# A minibinder against Arabidopsis SKP1-like protein 5

The binder covered the C-terminal helices and tail of SKP1-like protein 5 from Arabidopsis thaliana, a surface of hydrophobic side chains interspersed with charged ones. It was a 68-residue minibinder that met this surface with two helices and their connecting loop. Structures and binding changes alike were computed for each variant, not measured.

Target sequence: MSTKIMLKSSDGKSFEIDEDVARKSIAINHMVEDGCATDVIPLRNVTSKILKIVIDYCEKHVKSKEEEDLKEWDADFMKTIETTILFDVMMAANYLNIQSLLDLTCKTVSDLLQADLLSGKTPDEIRAHFNIENDLTAEEVAKIREENQWAFQ

Starting binder: NIKKKIYDKAMEQLKELYILAEEIMKKYKDKMNEEKYKKILQKIKEYIKDGIMDFLEDAFEEIDKKEQ

The two are predicted to dock like this:
Amino acid sequence: MSTKIMLKSSDGKSFEIDEDVARKSIAINHMVEDGCATDVIPLRNVTSKILKIVIDYCEKHVKSKEEEDLKEWDADFMKTIETTILFDVMMAANYLNIQSLLDLTCKTVSDLLQADLLSGKTPDEIRAHFNIENDLTAEEVAKIREENQWAFQ
Amino acid sequence: NIKKKIYDKAMEQLKELYILAEEIMKKYKDKMNEEKYKKILQKIKEYIKDGIMDFLEDAFEEIDKKEQ
Repeated sequence: MSTKIMLKSSDGKSFEIDEDVARKSIAINHMVEDGCATDVIPLRNVTSKILKIVIDYCEKHVKSKEEEDLKEWDADFMKTIETTILFDVMMAANYLNIQSLLDLTCKTVSDLLQADLLSGKTPDEIRAHFNIENDLTAEEVAKIREENQWAFQ
Repeated sequence: NIKKKIYDKAMEQLKELYILAEEIMKKYKDKMNEEKYKKILQKIKEYIKDGIMDFLEDAFEEIDKKEQ
């Protein structure tokens, strides 16, 4: 029987998970080892929607014994995640220090960018897909292009 | 030749994808420490590069089959 860990999302929802699932997060594992997990662990930077996604990932990766199934499962799992919340999942993986999930989200961003380009989307259409319109000033865009100037030489 | 044309196009695409990846990640620069931001951006760029290089390898193998 595994011990239970209680998490509380930033929007106040409680999650009870097995300790081995919680320990997939290095940040939570440290709290358990320090004796700080006897009460509810508040996760002030992760909403319940995103936390559920993170927990589902961690549960699958703890309970699955078949590594070949995990590759296909990961690909299918990432398809269920809308591009608009993909970065929230990435930020949660970073905050909770779940390196395998962080790597998976980085690869997914890369794959989506490449798929958009191959499908013939213009750079503006790709920016719209990732919701980056109106967030960068002309000065910020110019700085990014300057920082990648080798690409234009 | 055909290999050079494919290589040049792939390198052009790689450069464009790097710029787009950095534009996207700029939105999150203030939401994490700078060291972590740079590692994440570099990881995304490395995945992009790997995908482009895999494409080139597959394309060159197909060209080599047809020439044999």

Each mutant was made from the best design so far. Below, residues numbered up to 68 are the binder's, and all higher numbers are the target's.

## Helix 1, the loop and helix 2

It was I2R whose consequences were modelled first: predicted binding improved. Neither isoleucine nor arginine made a steady target contact from this position at the start of helix 1, so the contacts did not explain the gain. I2R was carried forward.

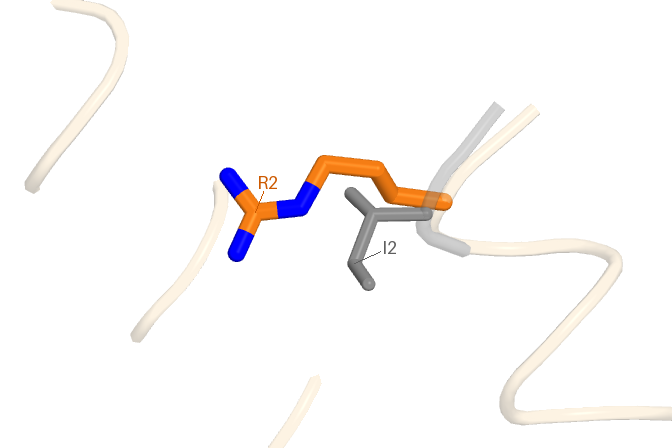
I2R, with the old binder laid onto the new pose, the old side chain gray and the new one orange; target residues, blue in close-ups, were too distant to draw. Only one of the repeated predictions is pictured each time, with dashes for its possible hydrogen bonds; the text counts only contacts that most of the models share.

The I6A/K15E mutant looked like a wash in the predictions and was not kept. Position 6 had no steady target contact in either form. Further along helix 1, Lys15 had rested against the target's Phe152, whereas Glu15 formed a salt bridge with Arg145. An acid suited that positive neighbour, but the pair of mutations brought no net gain.

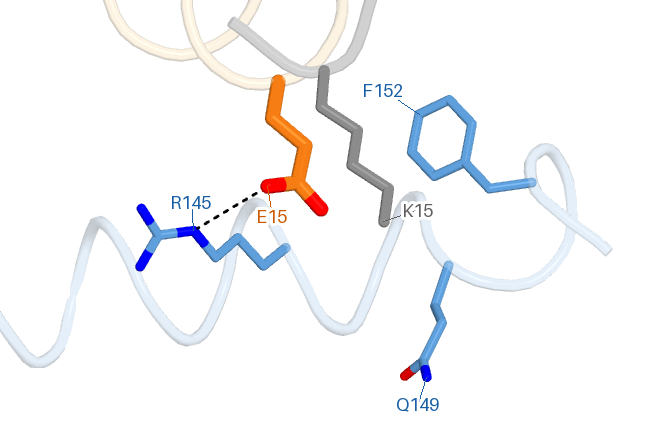
K15E with the target's Arg145, Gln149 and Phe152.

The interaction between the target and the Q13I/M32V variant was predicted to suffer badly. On helix 1, Ile13 kept glutamine's contact with the target's Leu117 and added Leu118. In the loop, Met32 had lain against the target's Met91, while the shorter valine only grazed Met91 and Asn94. Lost reach may have mattered, although neither mutation was tested alone.

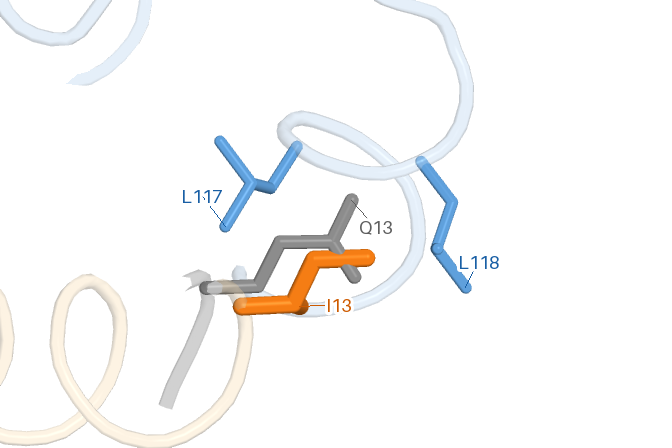
Q13I with the target's Leu117 and Leu118.

With E23W, predicted binding worsened. Glu23 on helix 1 had formed a salt bridge with the target's Arg127 and touched Leu136. Tryptophan spread across Arg127, Asn134, Leu136 and Val141 but could not pair with the charge, and the binder's Leu20 lost its own contact with Arg127. A bulky ring was probably a poor substitute for a polar partner.

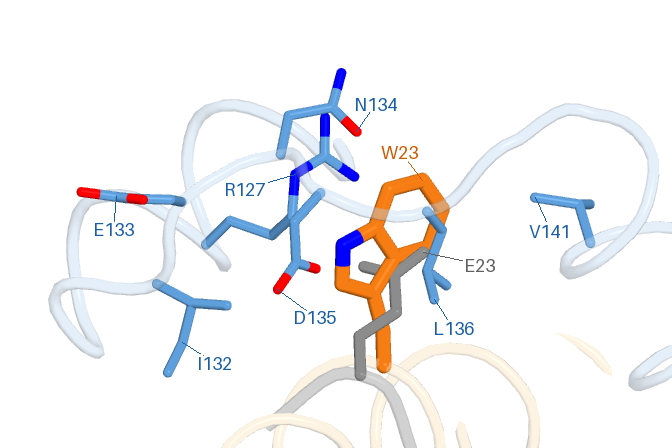
E23W with target residues including Arg127, Asn134, Leu136 and Val141.

The Y28M/G51Y mutant looked like a step backward for predicted binding. Near the end of helix 1, Met28 retained tyrosine's contacts with the target's Phe87 and Met91 and added Met90. On helix 2, Tyr51 settled against Gln114, which glycine had only brushed. Elsewhere, hydrogen bonds to the target's Asn148 and Asn131 disappeared, possibly outweighing the added packing, but the loss could not be assigned to either mutation.

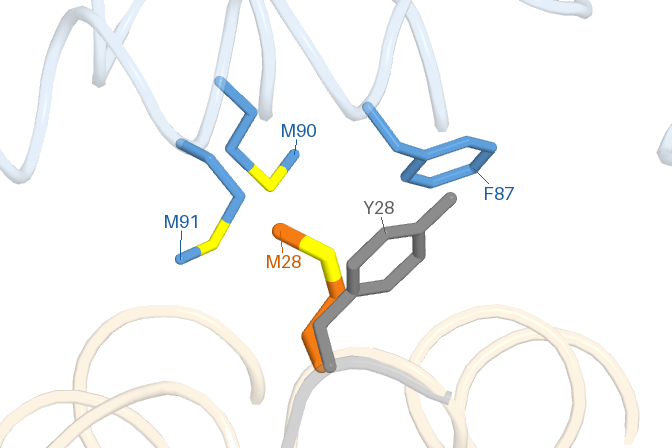
Y28M with the target's Phe87, Met90 and Met91.

## Helix 1 along the target's last helix and tail

For I19F, computed binding weakened slightly. Ile19 had made only glancing contact with the target's Ile144 and Arg145, while phenylalanine reached Val141, Ile144 and Phe152. Those hydrophobic contacts did not explain the decline, although the binder's Lys29 also came near the target's Lys143, a possible source of repulsion.

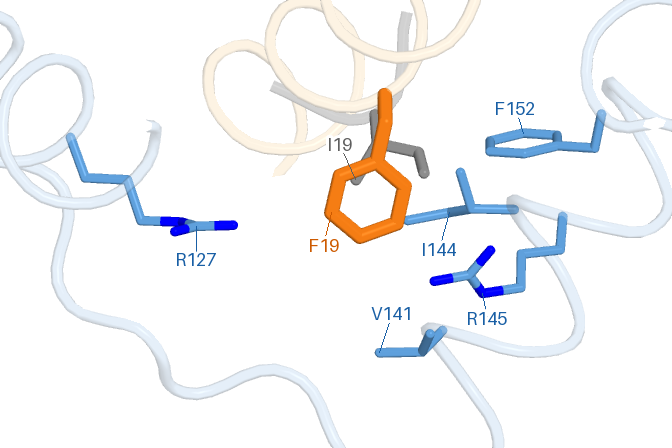
I19F with the target's Arg127, Val141, Ile144, Arg145 and Phe152.

When K15D and Y18F were made together, predicted binding improved. Asp15 formed a salt bridge with the target's Arg145 while keeping lysine's contact with Phe152, which Glu15 had not managed. Tyr18 had skimmed Asn148 and Ala151, whereas Phe18 nestled among Asn148, Trp150, Ala151 and Phe152. Removing the hydroxyl plausibly let the ring fit this aromatic tail more closely, and the binder's Gln42 and Lys45 also gained contact with Trp150. Both mutations were carried forward, their separate contributions unknown.

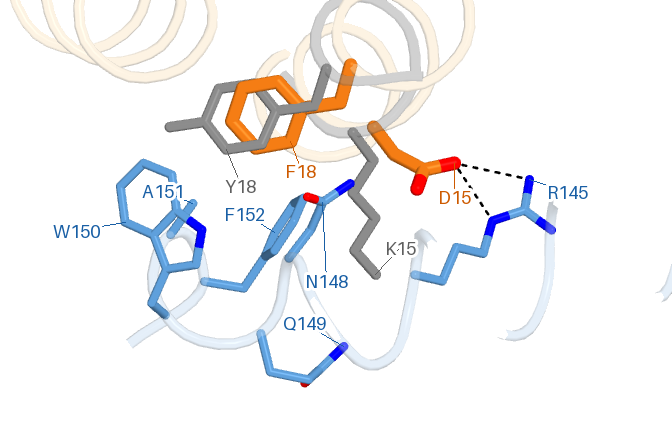
Y18F and K15D with the target's Arg145 and Asn148 through Phe152.

The E22M mutant looked like a large step backward in the predictions. Glu22 had touched the target's Ile144 while sitting near the like charge of Glu147. Methionine kept the contact and removed the charge, so the local chemistry did not explain the result. Nearby, however, the binder's Phe18 lost Trp150 and Phe152, suggesting a looser hold on the tail.

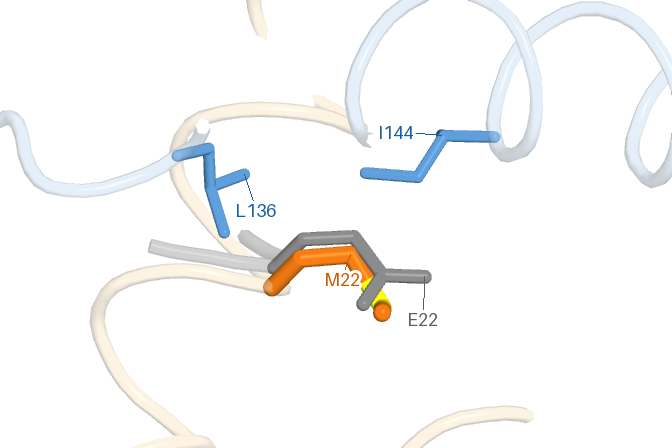
E22M with the target's Leu136 and Ile144.

## Helix 1 against the target's helices and long loop

The target's interaction with the E16M/E23Q/K27H variant was predicted to benefit slightly. Met16 lay against the target's Pro123, a nonpolar ring that glutamate had scarcely reached. Gln23 exchanged the salt bridge with Arg127 for hydrogen bonds to Arg127 and Asn134 and stayed against Leu136, preserving a polar link that tryptophan had lacked. His27 gave up lysine's hydrogen bond to the backbone of Asn131. All three were carried forward as a set.

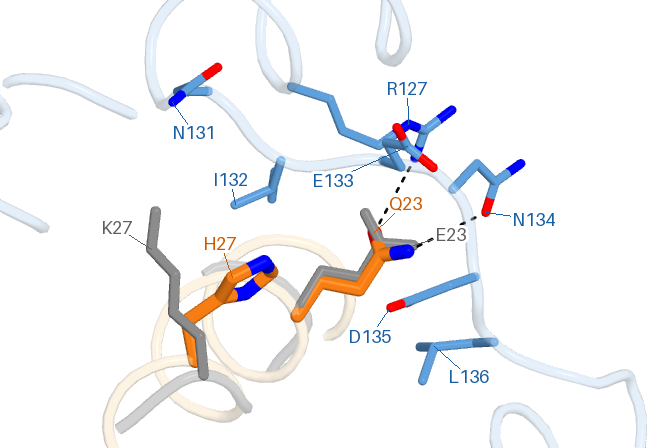
E23Q and K27H with the target's Arg127 and Asn131 through Leu136.

With I24L and F55E together, predicted binding held, and neither was kept. Ile24 had sat among the target's Phe87, Leu113, Phe130 and Ile132, whereas leucine retained only Phe87 and Ile132. Position 55 on helix 2 made no steady target contact before or after. The contacts did not show why the reduced packing carried no apparent cost.

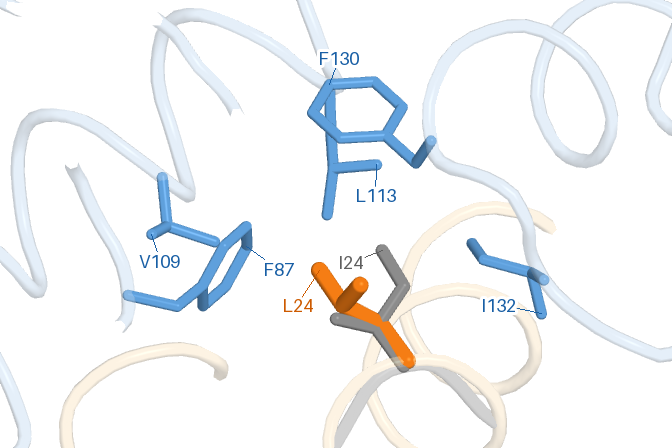
I24L with the target's Phe87, Val109, Leu113, Phe130 and Ile132.

The D15K/M16E/H27K mutant, which restored three starting residues, looked like a setback for predicted binding. Lys15 put a positive charge beside the target's Arg145 in place of a salt bridge, and Glu16 lost Pro123 and only brushed Leu117. Lys27 regained the hydrogen bond to the backbone of Asn131 and touched Ile132. Repulsion and lost nonpolar packing were both plausible causes.

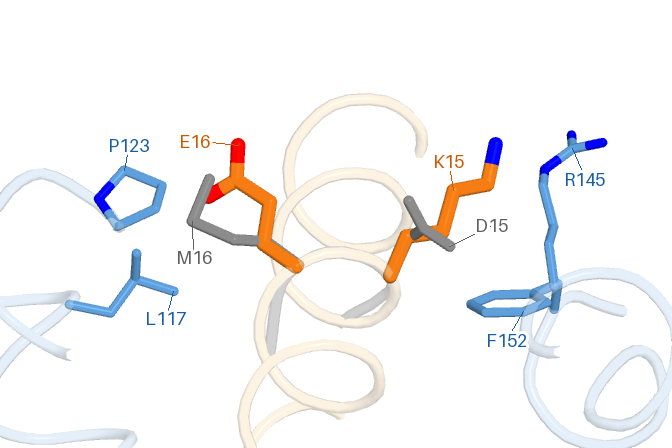
D15K and M16E with the target's Leu117, Pro123, Arg145 and Phe152.

The interaction between the target and the H27K variant was predicted to be essentially unaffected, so His27 stayed. Unlike histidine, lysine bonded to the backbone of the target's Asn131 and leaned on Ile132, but these contacts seemed to add little. This pointed to position 15, position 16 or both as the source of the preceding loss.

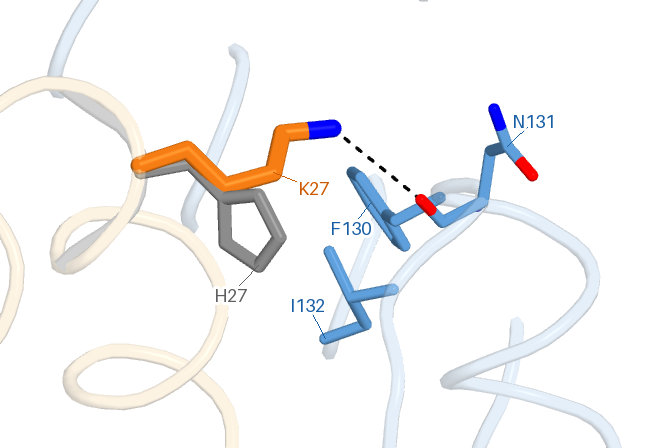
H27K with the target's Phe130, Asn131 and Ile132.

With I24L alone, predicted binding worsened. Leucine again kept the target's Phe87 and Ile132 but lost Leu113 and Phe130. Since the two side chains are equal in size, isoleucine's branching probably fitted this hydrophobic pocket better. F55E may have offset the cost earlier, though not through any steady contact of its own.

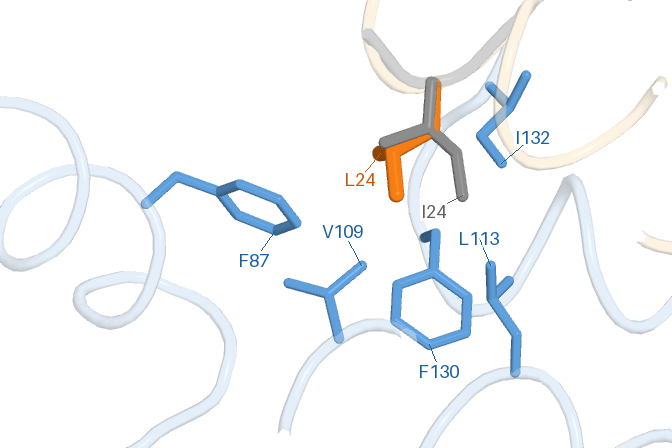
I24L on its own, with the target's Phe87, Val109, Leu113, Phe130 and Ile132.

## Helix 2, the loop and the latter part of helix 1

The M32S/Q42E/Y47K mutant looked like a large step backward for computed binding. Ser32 lost the loop's contact with the target's Met91, and Glu42 on helix 2 lost Trp150. Lys47 kept tyrosine's contacts with Cys106 and Lys107, adding Asp103 and a backbone hydrogen bond to Ser110. As with M32V, shortening Met32 accompanied a large loss, but companion mutations again left the cause uncertain.

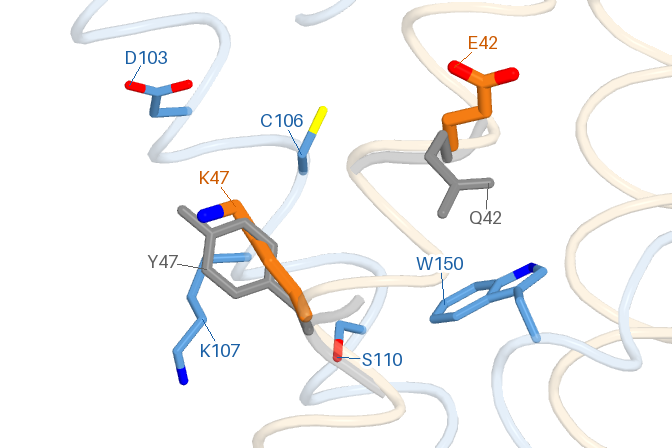
Y47K and Q42E with the target's Asp103, Cys106, Lys107, Ser110 and Trp150.

The target's interaction with the K26N/Y28I/E46V variant was predicted to change little, and the mutations were not kept. Asn26, like lysine, only grazed the target around Asp135. Ile28 held Met91 but lost Phe87, and Val46 touched Trp150 as glutamate had. The binder's His27 picked up Phe87, perhaps compensating for the missing tyrosine ring.

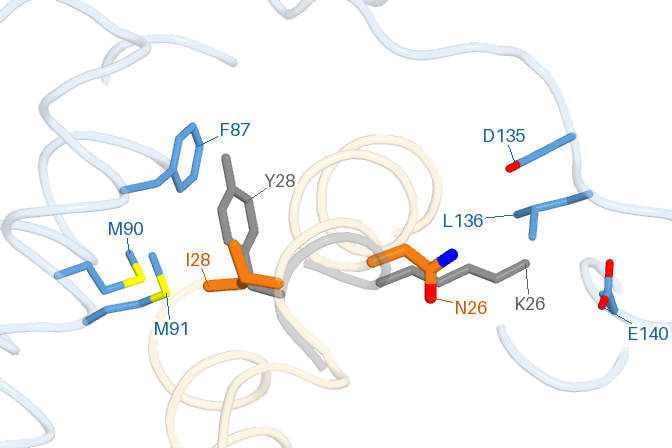
Y28I and K26N with the target's Phe87, Met90, Met91, Asp135, Leu136 and Glu140.

For E22F, predicted binding held, so Glu22 remained. Phenylalanine kept the target's Ile144, added Leu136 and removed the like charge near Glu147, while the binder's Lys45 lost Asn148 and Trp150. These changes may have cancelled out. An acid was apparently dispensable here, so charge loss alone was unlikely to explain E22M, although that mutant had an earlier parent.

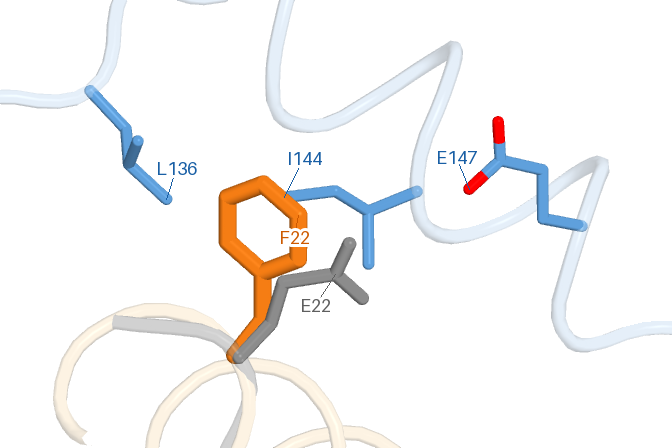
E22F with the target's Leu136, Ile144 and Glu147.

## The whole interface

The best design overall carried I2R, K15D, E16M, Y18F, E23Q and K27H. Its predicted binding was far better than that of the start, and its interface was modelled with confidence.

Final binder: NRKKKIYDKAMEQLDMLFILAEQIMKHYKDKMNEEKYKKILQKIKEYIKDGIMDFLEDAFEEIDKKEQ

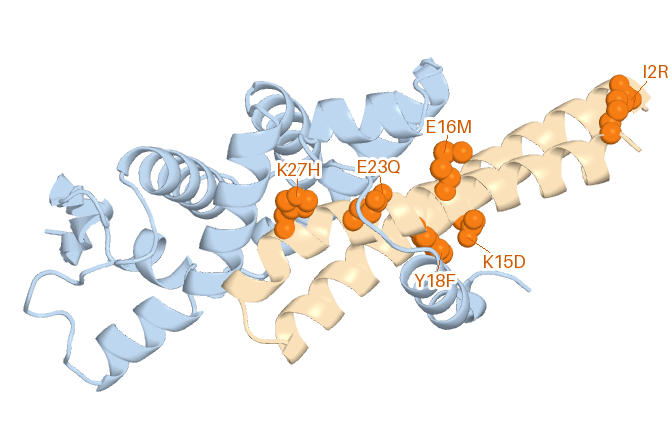
The whole final complex, with the target pale blue, the binder pale orange and side chains that differ from the start as orange spheres.

The predictions favored a hydrophobic core with isoleucine at binder position 24. Leu17, Leu20 and Met25 on helix 1 and Ile40, Ile44 and Ile48 on helix 2 also lined the interface, and Lys43 paired with the target's Asp103, though none of these was varied. Toward the target's Arg145 and aromatic tail, the favored pair was aspartate at 15 with phenylalanine at 18. Position 23 suited a polar partner for Arg127, and methionine at 16, against Pro123, was part of a slightly favored set. Arginine at 2 helped for no evident reason, while position 27 accepted histidine or lysine.

The predictions disfavored leucine at 24, tryptophan at 23, methionine at 22 and, slightly, phenylalanine at 19. They also disfavored Y28M with G51Y, and combinations that shortened Met32 or restored Lys15 and Glu16. Matching shape and polarity appeared to matter more on this surface than adding bulk.